# Minibinder mutations against a MazG-like domain protein

The target is an NTP pyrophosphohydrolase MazG-like domain-containing protein from Streptomycetaceae.

Target sequence: MDIRSAQQLAWENKLDKGFNVTDVAVEFGLLTAEVGEAFTAWRKGLPDFGEELADVFLYLVAVAQMNGIDLQGEVERKIAKNRDRVYVRDARGVLHRVEGPPAGAGPGEGAPGGDGPQPAGRGGRRGEG

Starting binder: RLFRLANGSPEDREIIELMFEYLRRLADGDISDEELDEAFREYMRRLTEIVNRKEERRRRARQ

Predicted structure:
């Protein structure tokens, strides 16, 4: 199943059950509730953490649907952009993208670390074990 | 500009402020498991009240 199909199925379920289908601010409120539930499940070590993450995703695609957004198309475009962009760190360590010439003019742009996820914030932090 | 929303109702601002309040509680490194559960229940109670006021306002506006 892909993001587009999940977005459609989640929307159909909302329509069937008479859930909120119009009010974006309310949907963000509900999405935030699910983020909190996911955090709580993770912090408590509950077995339903993965299910809570799925709920977060389903609220997110509902927001996309309310705004006429094909989330799969946006995700594909964003991943392609991120893979092609050159990032530089400023003096505070904050990454900034640059609009530059095609990579390959300088040897430094090919550094092995350029492929990974963004280094911001939540790196590998785990609860105590 | 499809992501740009018109200025919302006072209830929309209340929802945003409520969201920030709840997330700030989650960020408290000393919050207990019981306090997390209470924070969620209080969040949902207040959100439900706001939603009910928005629904009532919309229903009156359509009559």

All structures and binding effects described here come from computation, not from experiment.

## I31→M, L36→M and D37→F

In the starting binder, loop residue I31 makes a backbone hydrogen bond to target R43. On helix 2, L36 packs against target F39 and R43, and D37 pairs with target K44. The calculation disfavors this mutant, and the starting design remains the current lead. No reliable binding mode emerges. Phenylalanine cannot replace the D37 salt bridge, a plausible cost that is not separable from the other mutations.

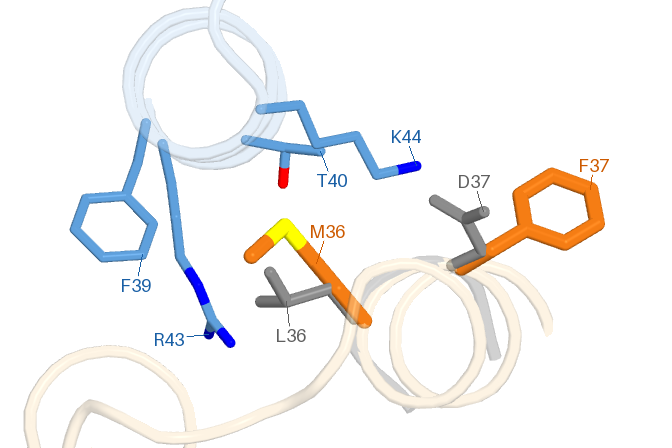
L36→M and D37→F overlaid on the earlier pose near target F39, T40, R43 and K44, with old side chains gray, new ones orange and target residues blue. Dashes in these pictures mark polar contacts in a single prediction; the text goes by what most predictions agree on, which may be fewer bonds.

## Y22→I, L26→I and Y43→R

Binder Y22 and L26, on helix 1, rest on target G36 and F39 respectively. Y43, on helix 2, hydrogen-bonds to the backbone of target G29 and covers G29, T32 and A33. The result is a predicted loss, and the mutant's placement is uncertain. Small target residues leave room for broad aromatic rings, so removing both tyrosines may leave this surface poorly covered.

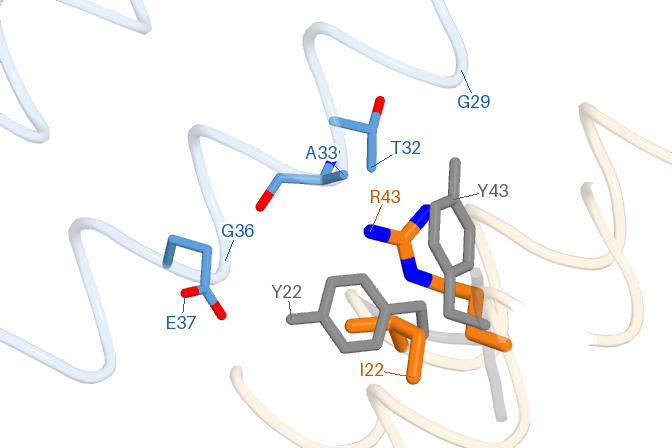
Y43→R and Y22→I overlaid on the earlier pose beside target G29, T32, A33, G36 and E37.

## L23→R, I31→A and L47→R

Binder L23 touches target T32, I31 bonds through its backbone to target R43, and L47 lies against target G29 and L30. These mutations are predicted to destabilize the complex, which no longer has a well-defined arrangement. The likely difficulty is that two leucines at a largely nonpolar contact become charged groups, which are costly to bury.

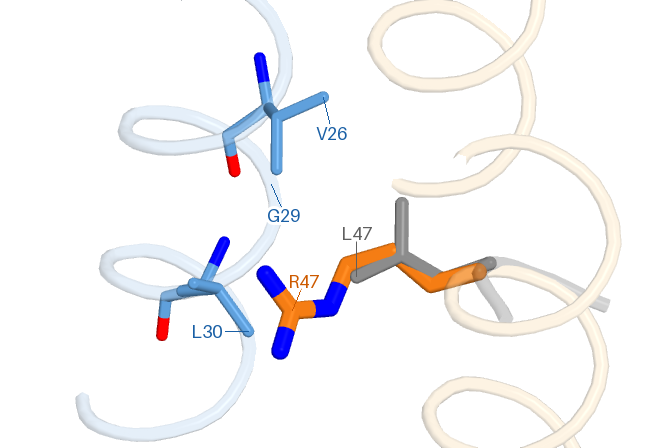
L47→R overlaid on the earlier pose near target V26, G29 and L30.

## L2→V, Y22→H and L36→A

Binder L2 has no persistent target contact, whereas Y22 sits on target G36 and L36 meets target F39 and R43. The calculation disfavors the combination and cannot dock it convincingly. Histidine is smaller and more polar than tyrosine, and alanine lacks leucine's reach, so both may thin out the packing.

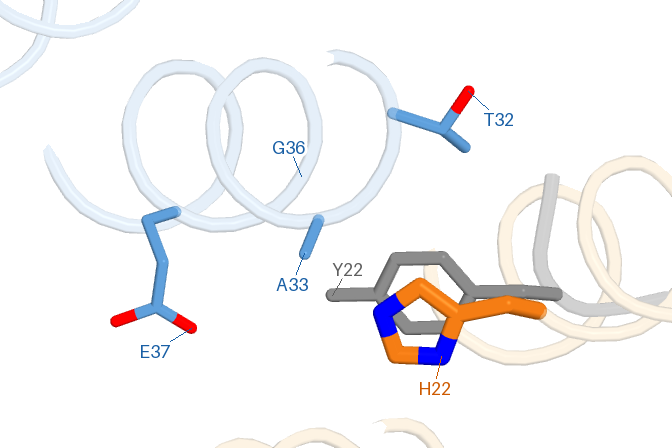
Y22→H beside target T32, A33, G36 and E37.

## M19→Q, F40→Y and V51→F

Binder M19 spans target F28, G29 and T32, F40 lies over target A33 and E37, and V51 touches target V26. This mutant is a predicted loss, with no dependable pose. Glutamine may be too polar for the methionine's site, or the larger side chains may crowd the interface.

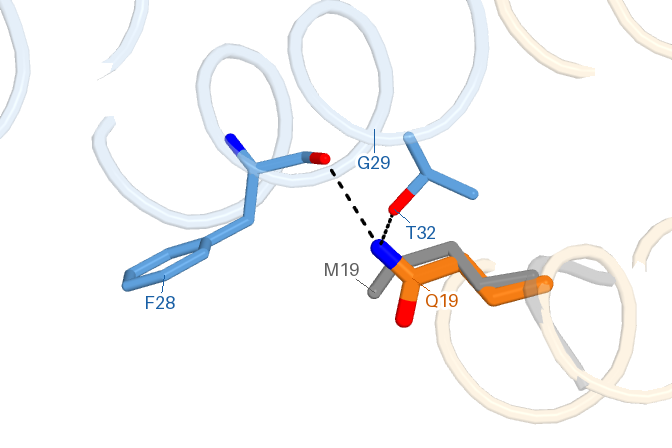
M19→Q near target F28, G29 and T32.

## E55→R

E55, on binder helix 2, makes no lasting contact with the target. Reversing its charge is disfavored by the calculation, so the starting design is still the current lead. The mutant's position on the target is unresolved, and the contacts offer no explanation.

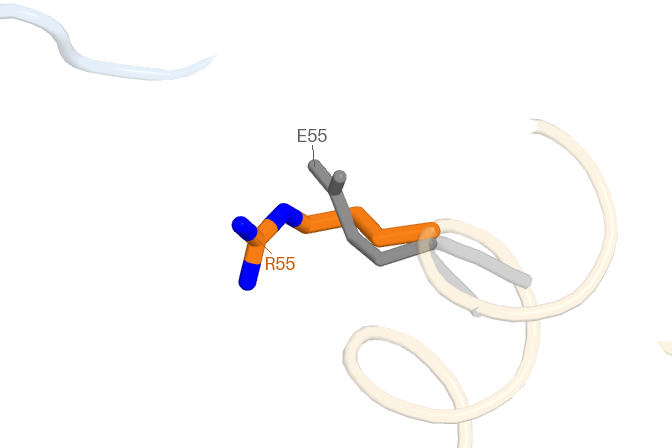
E55→R overlaid on the earlier pose, with no target residue close enough to draw.

## L47→F

Binder L47 packs from helix 2 against target G29 and L30. Phenylalanine here is predicted to stabilize the complex, and this mutant becomes the current lead. F47 keeps both contacts and also reaches target V26. Its ring probably fills the space over the glycine more completely while meeting the nonpolar side chains nearby. Because this is the only mutation, the predicted gain belongs to position 47.

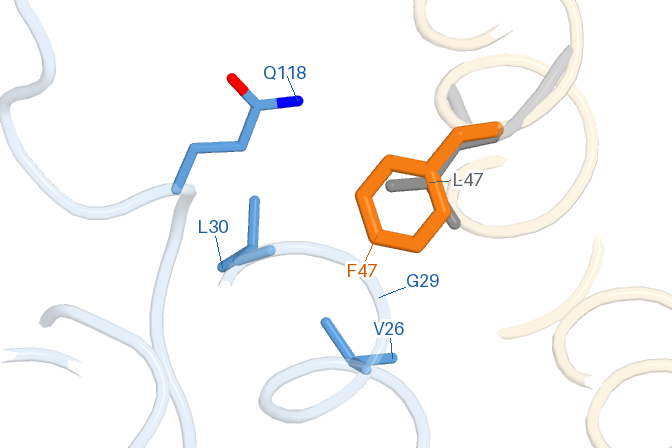
L47→F near target V26, G29, L30 and Q118, with the old binder overlaid on the new pose.

## A6→K, R13→Q and E55→R

Binder A6 is in a loop, R13 on helix 1 and E55 on helix 2, and none steadily touches the target. The calculation favors this mutant, and all three mutations join F47 in the current lead. The new side chains form no steady contacts either, leaving the gain unexplained. E55→R is disfavored alone in the starting design, so either its effect depends on context or its companions outweigh it.

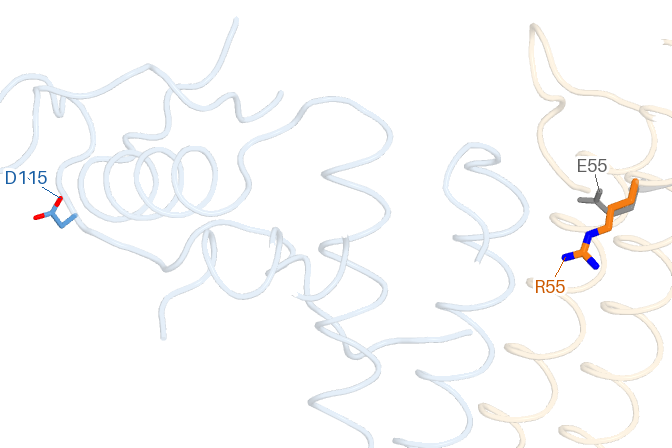
E55→R near target D115.

## D33→L

D33, on binder helix 2, forms a salt bridge with target R43 and packs against target K44. Replacing it with leucine is predicted to destabilize the complex. L33 still touches both residues, but the salt bridge is gone. This suggests that the basic patch rewards a complementary charge more than nonpolar contact alone.

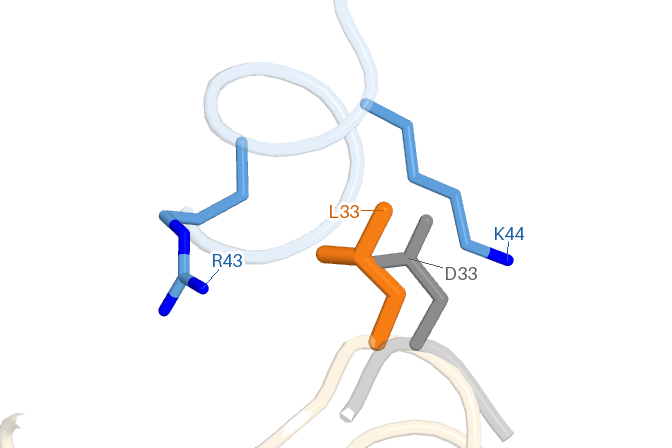
D33→L beside target R43 and K44.

## D12→E

D12, on binder helix 1, packs against target A25 and lies near the like-charged target D23. Lengthening it to glutamate brings a large predicted loss, and the binder no longer settles into a clear pose. The charge is unchanged, so geometry is the likelier cause: the longer side chain may fit poorly against A25 or bring its carboxylate nearer D23.

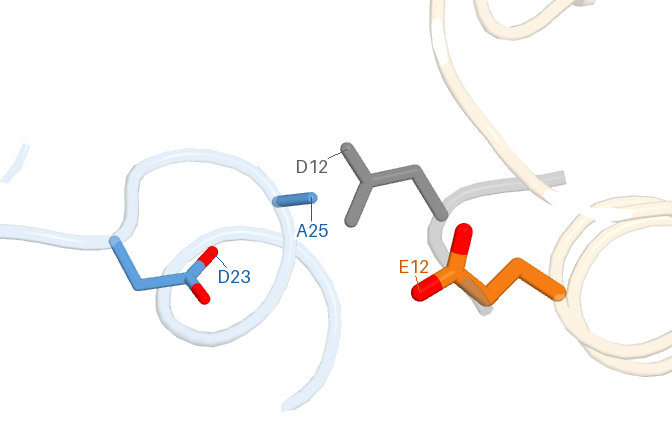
D12→E overlaid on the earlier pose near target D23 and A25.

## Y22→T, A27→Q and Y43→R

Binder Y22 covers target G36, while A27 has no regular target partner. Y43 hydrogen-bonds to the target G29 backbone and packs on T32 and A33. The calculation strongly disfavors this mutant and finds no trustworthy placement. Both tyrosines are again removed together, which supports a role for their rings without showing which matters more.

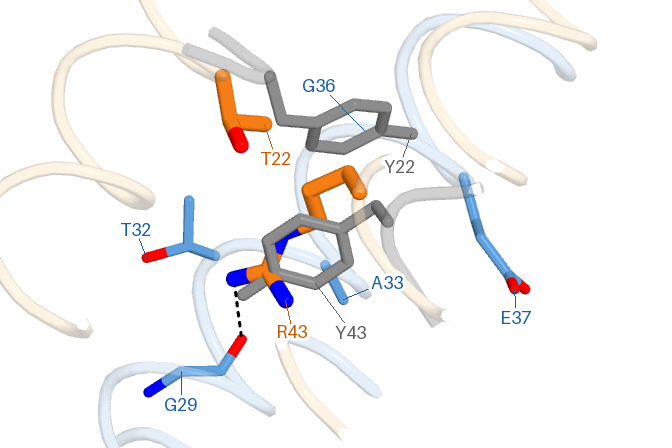
Y43→R and Y22→T beside target G29, T32, A33, G36 and E37.

## L23→Q, S32→Q and F47→M

Binder L23 meets target T32, loop residue S32 grazes target R43, and F47 covers target V26, G29 and L30. A large predicted loss follows, with the binding mode left in doubt. Flexible methionine may not reproduce the ring's packing, and glutamine adds polarity where leucine suits the methyl group of T32.

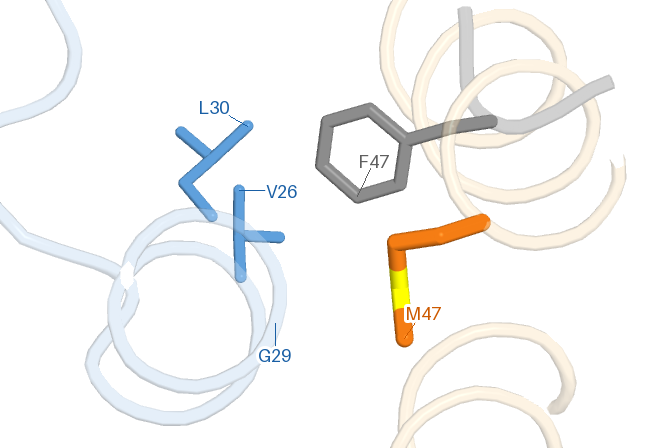
F47→M near target V26, G29 and L30.

## G29→P, F40→G and R58→E

The binder's own G29 is a loop residue without steady target contact. F40 packs on target A33 and E37, and R58 forms a salt bridge with target D23. Together the mutations give a predicted gain, and all are carried into the current lead.

Neither P29 nor G40 holds a target contact, E58 puts like charge near target D23, and binder I15 loses its contact with target A25. Binder R55, however, now pairs with D23, perhaps compensating for R58, and proline may stiffen the loop. The contacts do not fully explain the gain, and removing F40 is not shown to help by itself.

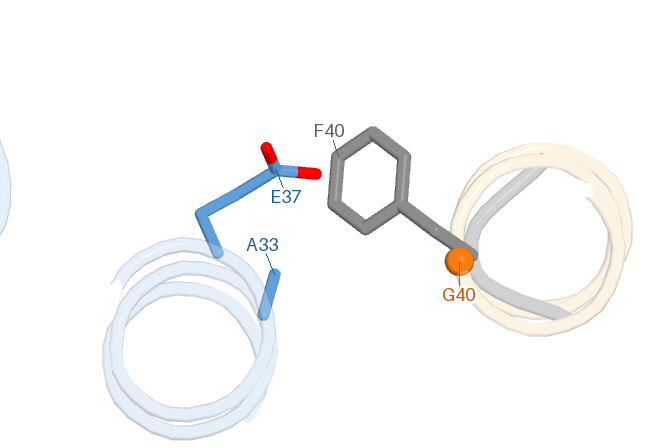
F40→G beside target A33 and E37.

## M19→Q, L26→I and L36→F

In the current lead, M19 lies across target F28, G29 and T32. L26 touches target G36 and F39, and L36 touches target F39 and T40. This mutant is predicted to destabilize the complex substantially, and its docking is unreliable. M19→Q again accompanies a loss, but reshaping both leucines around F39 could be equally responsible.

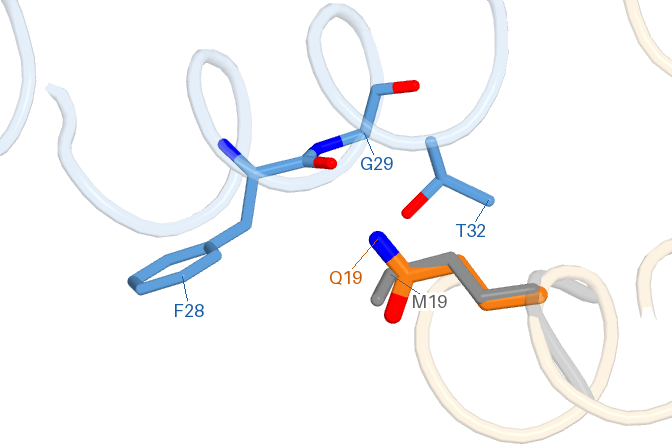
M19→Q overlaid on the earlier pose near target F28, G29 and T32.

## L2→P, I16→V and R24→G

Binder L2 lies near the N-terminus, and I16 and R24 are on helix 1. None maintains contact with the target. The mutant is favored by the calculation and takes over as the current lead. The replacements also stay out of the interface, so any benefit is presumably indirect, perhaps through the binder's own conformation.

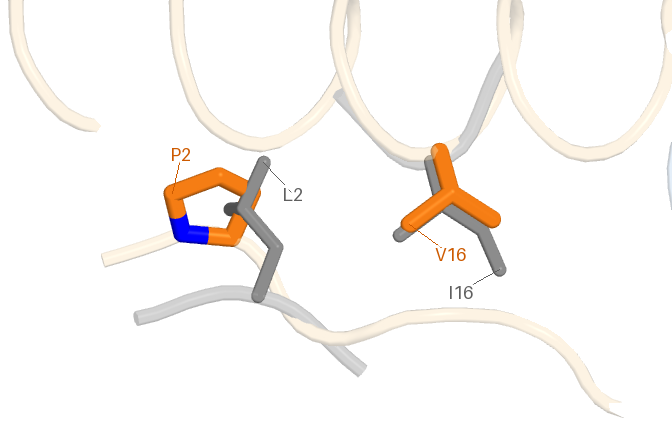
L2→P and I16→V, with no target residue close enough to draw.

## L26→W, S32→E and E58→N

Binder L26 rests on target G36 and F39, S32 only brushes target R43, and E58 sits near the like-charged target D23. The predicted loss is large.

W26 extends to target V35 while keeping the old contacts, E32 still hardly reaches R43, and N58 has no steady partner. Elsewhere, binder M44 gains target A33, but M19 loses target G29 and L23 loses target T32. The bulky tryptophan may shift helix 1, adding local contact at the expense of central packing, though its effect is not isolated.

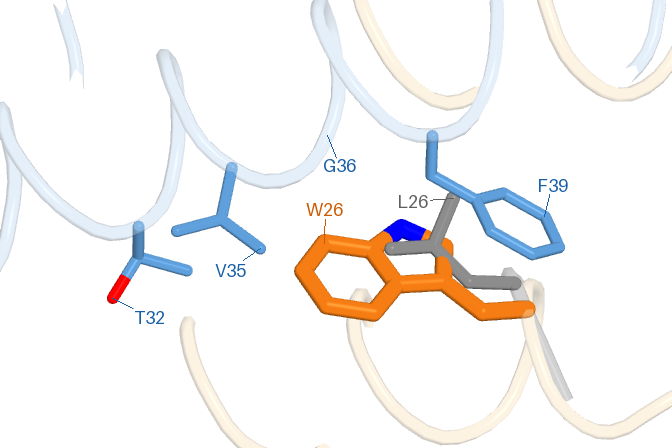
L26→W near target T32, V35, G36 and F39.

## K6→P, E34→A and T48→K

Binder K6, in a loop, and E34 and T48, on helix 2, all lack sustained target contacts. Predicted binding is essentially unchanged, and the current lead is kept. The new residues do not engage the target either, consistent with some tolerance at these positions.

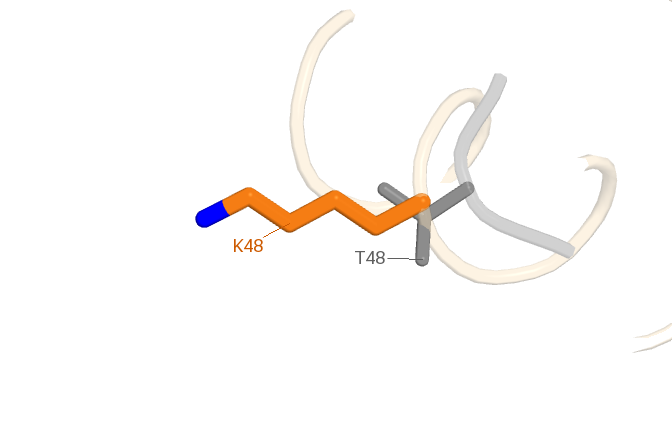
T48→K, with no target residue close enough to draw.

## D12→I, L26→V and D37→Y

Binder D12 touches target A25 near D23, L26 packs on target G36 and F39, and D37 pairs with target K44. The calculation heavily disfavors the mutant and yields no credible pose. Tyrosine gives up the salt bridge, and valine may fall short of F39. Isoleucine removes a like charge but, as with glutamate, may fit position 12 less well than the compact aspartate.

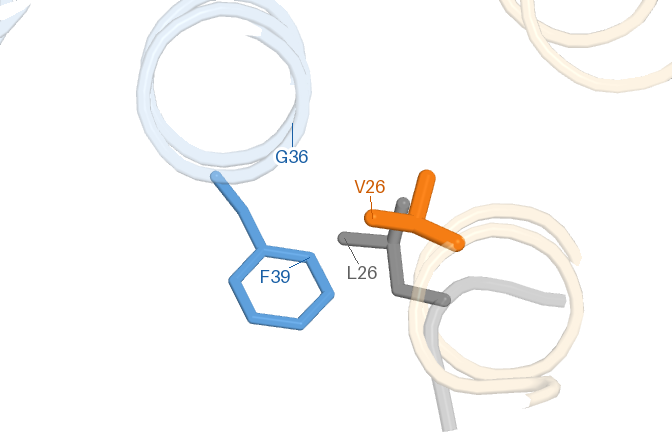
L26→V beside target G36 and F39.

## The resulting design and the target's preferences

The best design is the lead established by L2→P, I16→V and R24→G. It also carries A6→K, R13→Q, G29→P, F40→G, L47→F, E55→R and R58→E. The calculation favors it strongly over the start and models its interface with confidence.

Final binder: RPFRLKNGSPEDQEIVELMFEYLGRLADPDISDEELDEAGREYMRRFTEIVNRKRERERRARQ

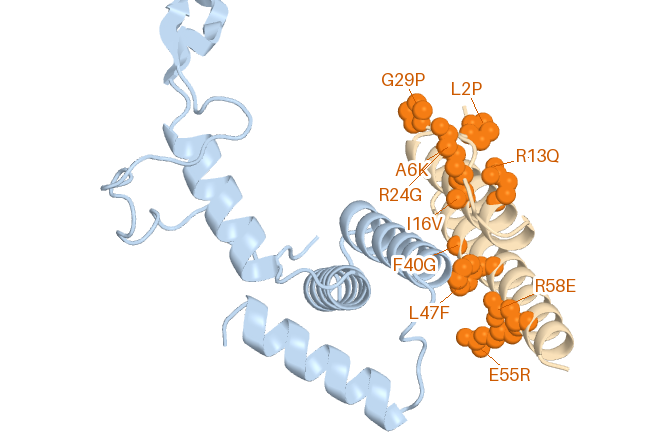
The whole final complex, with the target pale blue, the binder pale orange and side chains that differ from the start as orange spheres.

The predictions favor nonpolar coverage of the target helix from V26 to F39, where G29, A33 and G36 leave room for large side chains. The best-supported choice is phenylalanine at binder position 47, over target V26, G29 and L30, with I15 and V51 also meeting V26. Binder M19 and L23 cover the region around target T32, Y22 lies on target G36, and Y43 adds a hydrogen bond to the target G29 backbone. Leucines at binder positions 26 and 36 suit target F39. Support for retaining M19, the tyrosines and these leucines comes from combined mutations, so their individual contributions are uncertain.

At one end of this surface, the predictions favor acidic binder residues at 33 and 37 facing target R43 and K44, alongside the backbone hydrogen bond from I31. At the other, binder K54 pairs with target D23, while the R55 pairing is not a steady feature of the final model. Nearby, binder position 12 does better with aspartate than glutamate, and E58 is tolerated despite its charge.

The changes to avoid, by these predictions, are lengthening binder D12, replacing the charge of D33 with a nonpolar side chain, removing both interface tyrosines, putting polar or charged groups into the central packing, and reshaping the leucines around target F39.